# Designing a helical minibinder for Streptomyces MobC

The target is MobC, a bacterial mobilization protein from Streptomyces, though this sequence may cover only one domain: MVRATEEAALHRVASRRARQDVQRTERVDVRYSAEEKSEIKAEAHRLGLAGAHFVGALVMAHLHGDYALPDRRTATDDLIDELAALRTQVARIGTNVNQIAHRLNAGGDPHPGDKTVLEEAARVLVLARQAATMIDTAADGAATQHRAV

The starting design is an 86-residue minibinder: MLSEELGALLAKSPKDMRPGVLNIIEVFLRWSVAEGRRAGLSAEETLDEIEREFEEFFRPRRGDPDADEARRELRRRIEEVRRAAA

Predicted structure:
């Protein structure tokens, strides 16, 4: 049973898994008693998760040592979500910029969309600079908390 | 203007981000040369205009050792593109 102090952490893990750009094609088959299934469904429902998502998130959180403990969404959780979104944008833009570079290095011509890609790359780098500032602020906050002890 | 955005980004970014910014600038330079060529400009004409725009961004920061280093790296990348286009 997920303790009340671990609920927000589990929900954060489940949300991160759902946002990942990974196709999940494999499964592990498990059989439950009727009562076990009912308990799993009730707990997942209480946490606002689909049953399969609840089980998958709990197992992966356990294997990674990640299932602990905030009751509420924190500023750190918001930062993690923004970094995940940024990572996806960086991957897409990096691929597109590399395609431009490769084509031009091979003597090819500019394409009509190349300027838009370079403009998007500049905007992604601005976001990355802003995220680096947020990370530095969070790191300073953690250091201050440790000193106060 | 994209040159203005990239110049500002290079001037304002932390040191550990600068290699990535310079890599994007190099792609922009090569793209600009190729685009200018299609419009009838020489590579030299295109790179001279872009270099002038970048130097304007660095003029208020002259004398700052960190900004001067970034500007020197930018000049190296421009010269590499200029040489490759010759």
């Amino acid at each position: 049973m997920v303790r009340a102090t671990e609920e927000a952490a589990l929900h954060r893990v489940a949300s991160r898994r759902a946002r990942q750009d990974v196709q999940r094609t494999e499964r592990v088959d498990v059989r439950y008693s009727a009562e076990e299934k009912s308990e799993i469904k009730a707990e997942a429902h209480r946490l606002g998760l689909a049953g399969a998502h609840f089980v998958g998130a709990l197992v992966m959180a356990h294997l990674h040592g990640d299932y602990a403990l905030p009751d509420r969404r924190t500023a750190t959780d918001d930062l993690i979500d923004e970094l995940a979104a940024l990572r996806t944008q960086v991957a897409r833009i990096g691929t597109n910029v590399n395609q431009i570079a490769h084509r031009l290095n091979a003597g090819g011509d500019p394409h009509p969309g190349d300027k838009t890609v370079l403009e998007e790359a500049a905007r992604v780098l601005v976001l990355a600079r802003q995220a680096a500032t947020m990370i530095d602020t969070a790191a300073d906050g953690a250091a201050t908390q440790h000193r106060a002890v | 203007m994209l040159s203005e955005e990239l110049g500002a980004l290079l001037a304002k970014s932390p040191k550990d981000m600068r290699p990535g910014v310079l890599n994007i600038i190099e792609v922009f330079l090569r793209w600009s040369v190729a685009e200018g060529r299609r419009a009838g400009l020489s590579a030299e004409e295109t790179l001279d205009e872009i270099e002038r725009e970048f130097e304007e961004f660095f003029r208020p920061r002259r004398g700052d050792p960190d900004a001067d280093e970034a500007r020197r790296e930018l000049r190296r990348r421009i010269e590499e593109v200029r040489r490759a286009a010759a």

Every structure here is a computer prediction, and every effect reflects a computed assessment of the interface rather than an experiment.

The site spans two helical stretches of the target and the loop between them. Its largely nonpolar surface includes V97, I100 and L104 on one stretch and L118, A122, L125 and V126 on the other, with P110 in the loop.

The binder meets it with two helices. On helix 1, L2 rests against the target's L118 and E119, and L9 against L125 and V126. Helix 2 runs along the site, presenting M17, I24, V27, F28, W31, A34 and R38. Each variant is built on the template, meaning the best design so far, and compared with it.

## 1. L9M and I24T

With L9M in helix 1 and I24T in helix 2, predicted affinity decreases. M9 keeps leucine's contacts with the target's L125 and V126, and binder L6 picks up A122. But where I24 reaches V97, A121 and L125, the smaller, more polar threonine reaches only L125. That lost coverage is a plausible cause, although the mutations are not tested separately. The starting design remains the template.

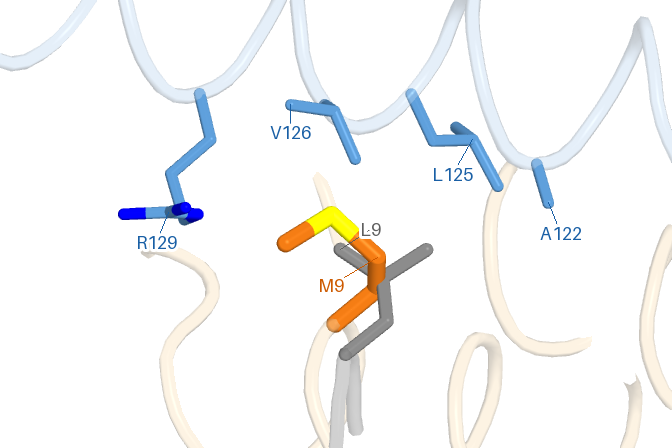
L9M near A122, L125, V126 and R129, with the old side chain in gray, the new one in orange and target residues in blue. Here and below, any dashes link polar atoms that lie close in one sampled model; the text goes by what most predictions agree on, which may be fewer bonds.

## 2. V21S and R30H

This variant changes helix 2 with V21S and R30H, and its predicted affinity is much lower. V21 only grazes the target's L125, and serine makes no lasting contact. R30 brushes L104 and N105, while histidine brushes L104 alone. Such marginal contacts hardly explain so large a drop.

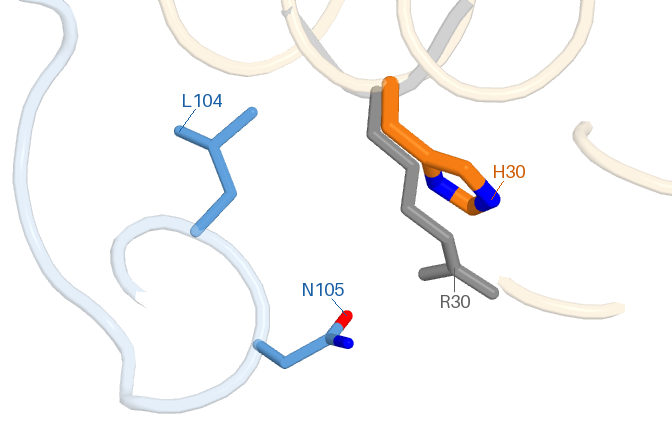
R30H beside the target's L104 and N105.

## 3. M17L and E80D

Combining M17L in helix 2 with E80D in helix 4 lowers predicted affinity. Leucine sits against the target's A128 and R129 just as methionine does, and binder V21 settles onto L125. Neither acidic residue at position 80 engages the target. The contacts leave this decrease unexplained.

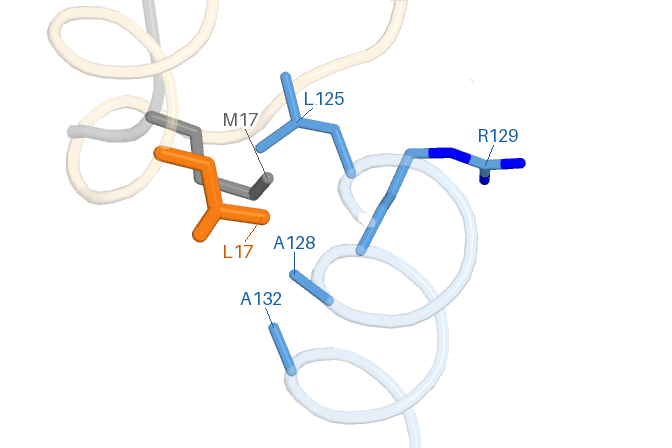
M17L with the target's L125, A128, R129 and A132.

## 4. V27A and F28Y

Predicted affinity falls sharply with V27A and F28Y, neighbors in helix 2. The variant cannot be placed reliably on the target, so its contacts are unknown. In the template, V27 lies against the target's V97, I100 and L118, and F28 also meets L118. Alanine could leave a gap in this greasy patch, while tyrosine adds a hydroxyl that would be costly to bury without a partner.

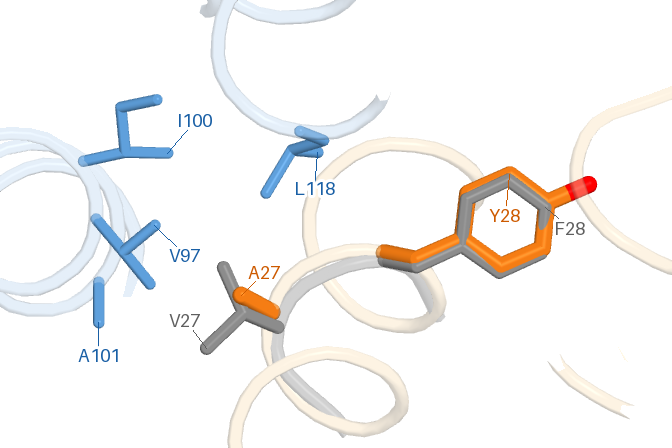
V27A and F28Y near the target's V97, I100, A101 and L118.

## 5. L9K and E35Q

For L9K in helix 1 with E35Q in helix 2, predicted affinity is far lower, and the binding arrangement is uncertain. Lysine brings a charge to where leucine covers the target's L125 and V126, probably a poor match for those hydrocarbon side chains. E35 only skims P110, so the effect of neutralizing it is hard to judge.

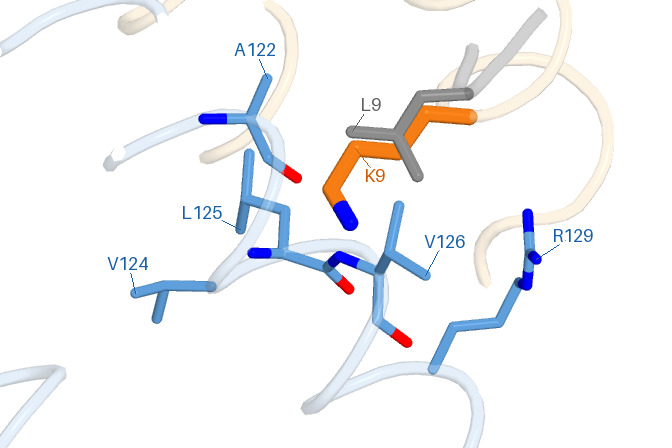
L9K laid onto the template's pose, with the target's A122, V124, L125, V126 and R129.

## 6. V21S and V27N

V21S and V27N together bring a large decrease in predicted affinity. No dependable complex emerges. Both swap a helix 2 valine for a polar residue, one at the fringe of the target's L125 and the other against V97, I100 and L118. Asparagine's amide needs hydrogen bonds that these side chains cannot supply, which may contribute, though V21S also appears in variant 2.

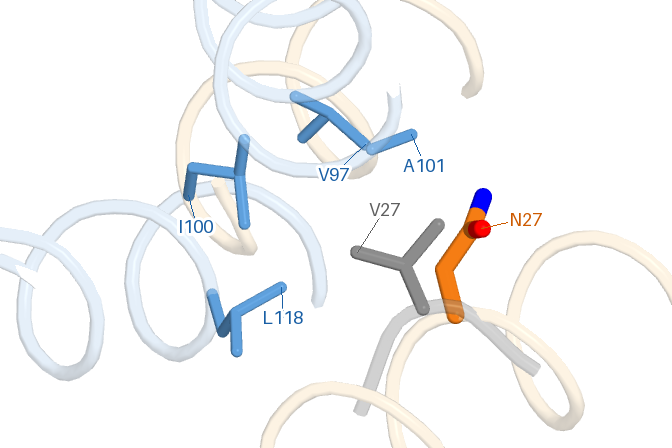
V27N superimposed on the template's pose, near the target's V97, I100, A101 and L118.

## 7. L9W and A34Y

Next come L9W in helix 1 and A34Y in helix 2, and predicted affinity drops steeply. The model gives no trustworthy placement. In the template, L9 lies on the target's L125 and V126, and the small A34 sits against P110. Large rings at either spot might hold the binder away from the surface.

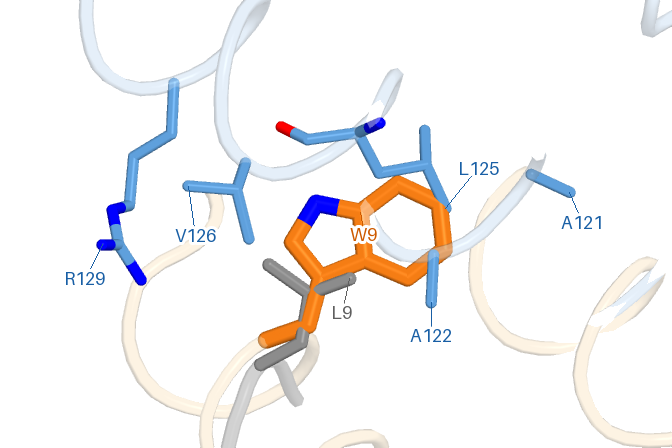
L9W laid onto the template's pose, with the target's A121, A122, L125, V126 and R129.

## 8. L9F and A34I

With L9F and A34I, predicted affinity is again much lower, and the binder's position is unresolved. Both residues stay hydrophobic but grow, one facing the target's L125 and V126, the other P110. Crowding is possible, and isoleucine also favors a helix less than alanine does.

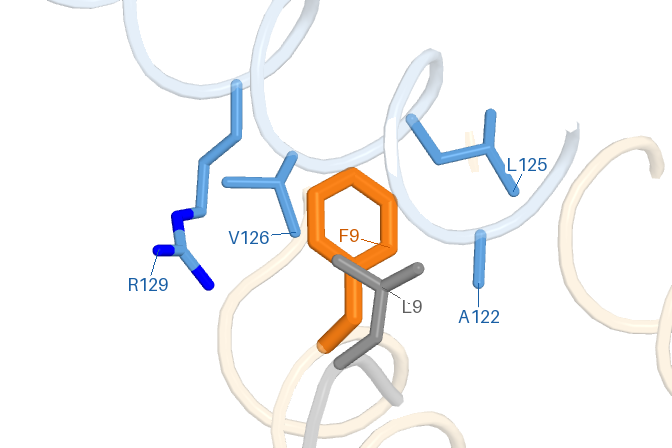
L9F placed on the template's pose, beside the target's A122, L125, V126 and R129.

## 9. L2A and L9V

Shortening helix 1 side chains with L2A and L9V decreases predicted affinity. A2 gives up leucine's contacts with the target's L118 and E119, and V9 keeps V126 but loses L125. Elsewhere, binder I24 loses V97, while P14 gains R129 and R38 forms a salt bridge with the target's D109. Those gains apparently fail to offset the thinner hydrophobic packing.

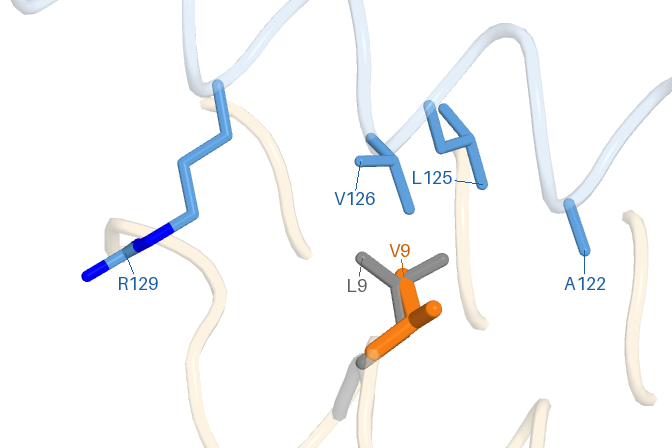
L9V with the target's A122, L125, V126 and R129.

## 10. L2I and L9F

Predicted affinity is far lower when helix 1 carries L2I and L9F. I2 retains the target's L118 and E119, while F9 keeps L125 and trades V126 for R129. Binder E5 and L6 gain A122, and V21 gains L125, but M17 loses R129, I24 loses V97 and V27 loses L118. The pattern suggests that the binder shifts, perhaps to accommodate the ring, at the expense of helix 2.

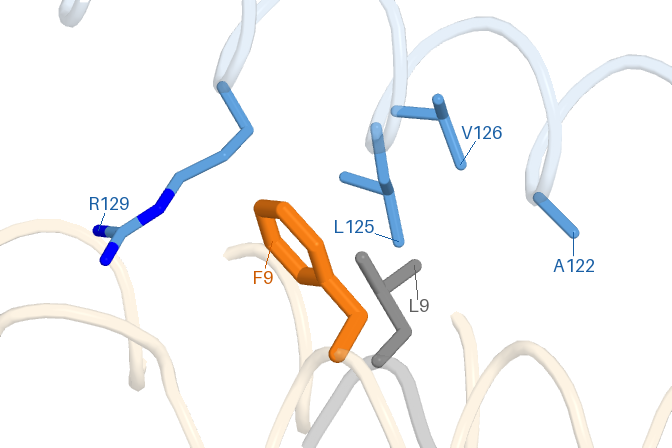
L9F near the target's A122, L125, V126 and R129.

## 11. S13L and I24M

S13L, in the loop after helix 1, joins I24M in helix 2, and predicted affinity decreases greatly. The resulting complex is too uncertain to read. In the template, S13 only brushes the target's R129, whereas I24 fits among V97, A121 and L125. Flexible methionine may fill that space less well than branched isoleucine, but the loop mutation could also be responsible.

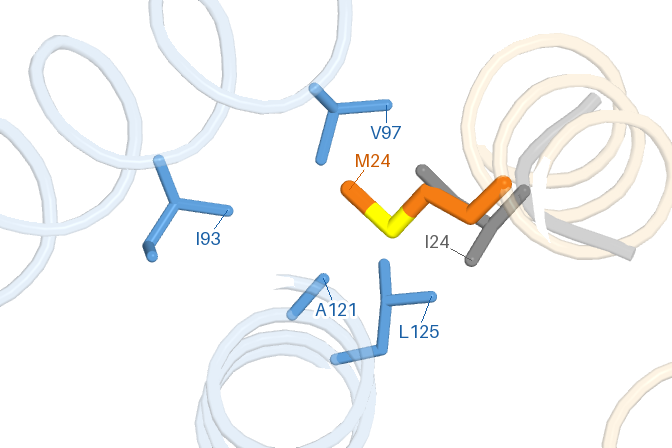
I24M overlaid on the template's pose, with the target's I93, V97, A121 and L125.

## 12. V27A and E44A

Pairing V27A with E44A gives much lower predicted affinity, without a reliable binding mode. E44, in helix 3, has no regular contact with the target. That makes trimming V27 away from V97, I100 and L118 the likelier cause, although an effect of E44A on the binder's fold cannot be excluded.

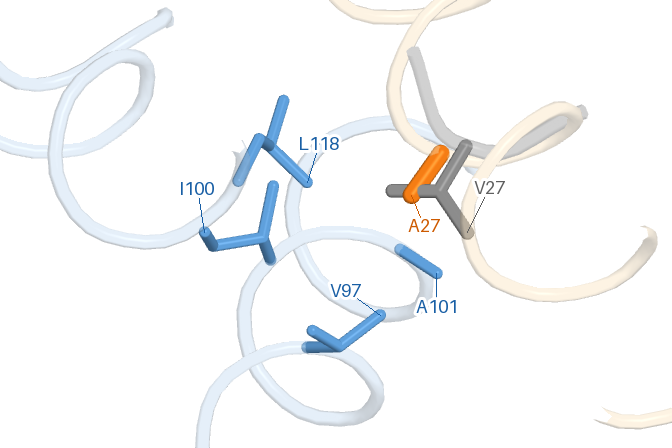
V27A among the target's V97, I100, A101 and L118.

## 13. L2F and F28M

Predicted affinity decreases markedly with L2F in helix 1 and F28M in helix 2. Despite its size, F2 loses leucine's hold on the target's L118 and E119. M28 still meets L118, and binder W31 gains L104. A poorer fit around L118 is one possible explanation, since both original side chains rest there.

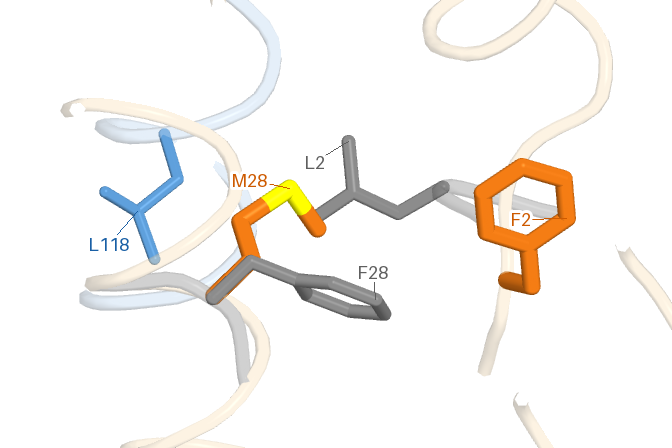
L2F and F28M around the target's L118, with the old binder laid onto the new pose.

## 14. L2I and V27A

The variant with L2I and V27A has far lower predicted affinity and no convincing placement. Both original residues touch the target's L118, with L2 also reaching E119 and V27 reaching V97 and I100. Isoleucine can preserve position 2's contacts, as variant 10 shows, so suspicion again falls on the smaller residue at 27, without clearing L2I. The template is still the starting design.

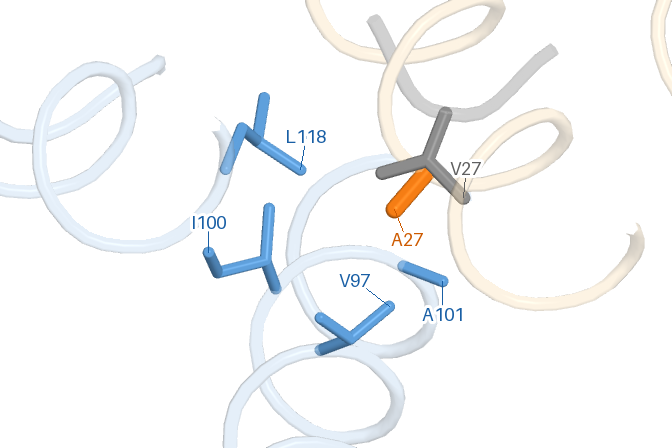
V27A facing the target's V97, I100, A101 and L118.

## 15. L6F and G20L

With L6F in helix 1 and G20L in helix 2, predicted affinity increases. L6 only grazes the target's A122, whereas phenylalanine rests firmly against it. Glycine has no side chain to offer, but L20 reaches L125, and leucine generally favors helices too. The added nonpolar contact seems to outweigh I24 losing V97 and V27 losing L118, though neither mutation can be credited alone. This variant becomes the template.

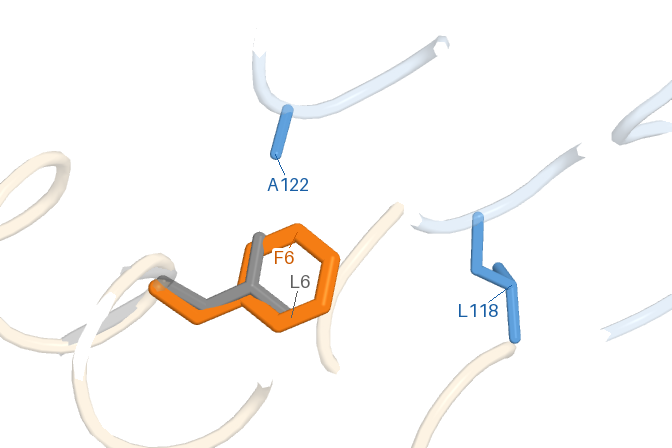
L6F beside the target's L118 and A122.

## 16. L9I and S13M

Adding L9I in helix 1 and S13M in the loop to the new template makes predicted affinity higher. I9 keeps the contacts that leucine makes in that template, with the target's A122, L125 and V126. Where serine skims R129, the longer methionine lies against both R129 and L125. Binder F6 and V21 also gain L125, while M17 loses R129. Fuller burial of L125 may explain the increase, and both mutations are kept.

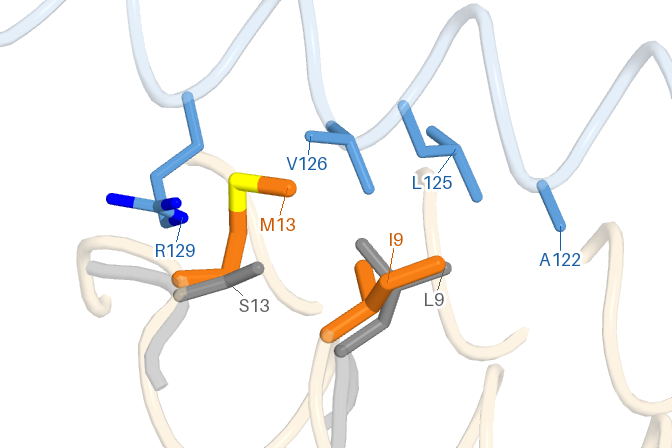
L9I and S13M with the target's A122, L125, V126 and R129.

## The final design

Variant 16 is the best overall, carrying L6F, L9I, S13M and G20L. Its predicted affinity is higher than the starting design's, and its interface is modelled with confidence.

Its sequence is: MLSEEFGAILAKMPKDMRPLVLNIIEVFLRWSVAEGRRAGLSAEETLDEIEREFEEFFRPRRGDPDADEARRELRRRIEEVRRAAA

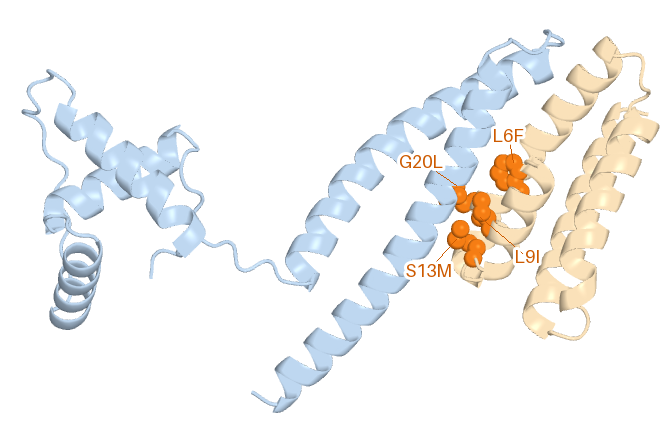
The final complex, with the target in pale blue, the binder in pale orange and side chains that differ from the start as orange spheres.

## What this target wants

The predictions favor a fitted hydrophobic surface around the target's L125. Binder F6, I9, M13, L20, V21 and I24 all meet it, with F6 and I9 also covering A122. Position 9 appears to suit leucine or isoleucine, and position 24 isoleucine.

Further along, the favored design keeps V27 against the target's V97, I100 and A101, and L2, F28 and W31 around L118. A small A34, with E35 and R38, meets P110.

Because the mutations come in pairs, the cautions are inferences. The predictions argue against aromatic or charged residues at 9, smaller or polar ones at 27, bulk at 34, and replacing L2, I24 or F28. They favor adding nonpolar side chains where the binder falls just short of A122 and L125, while preserving the residues that already fit.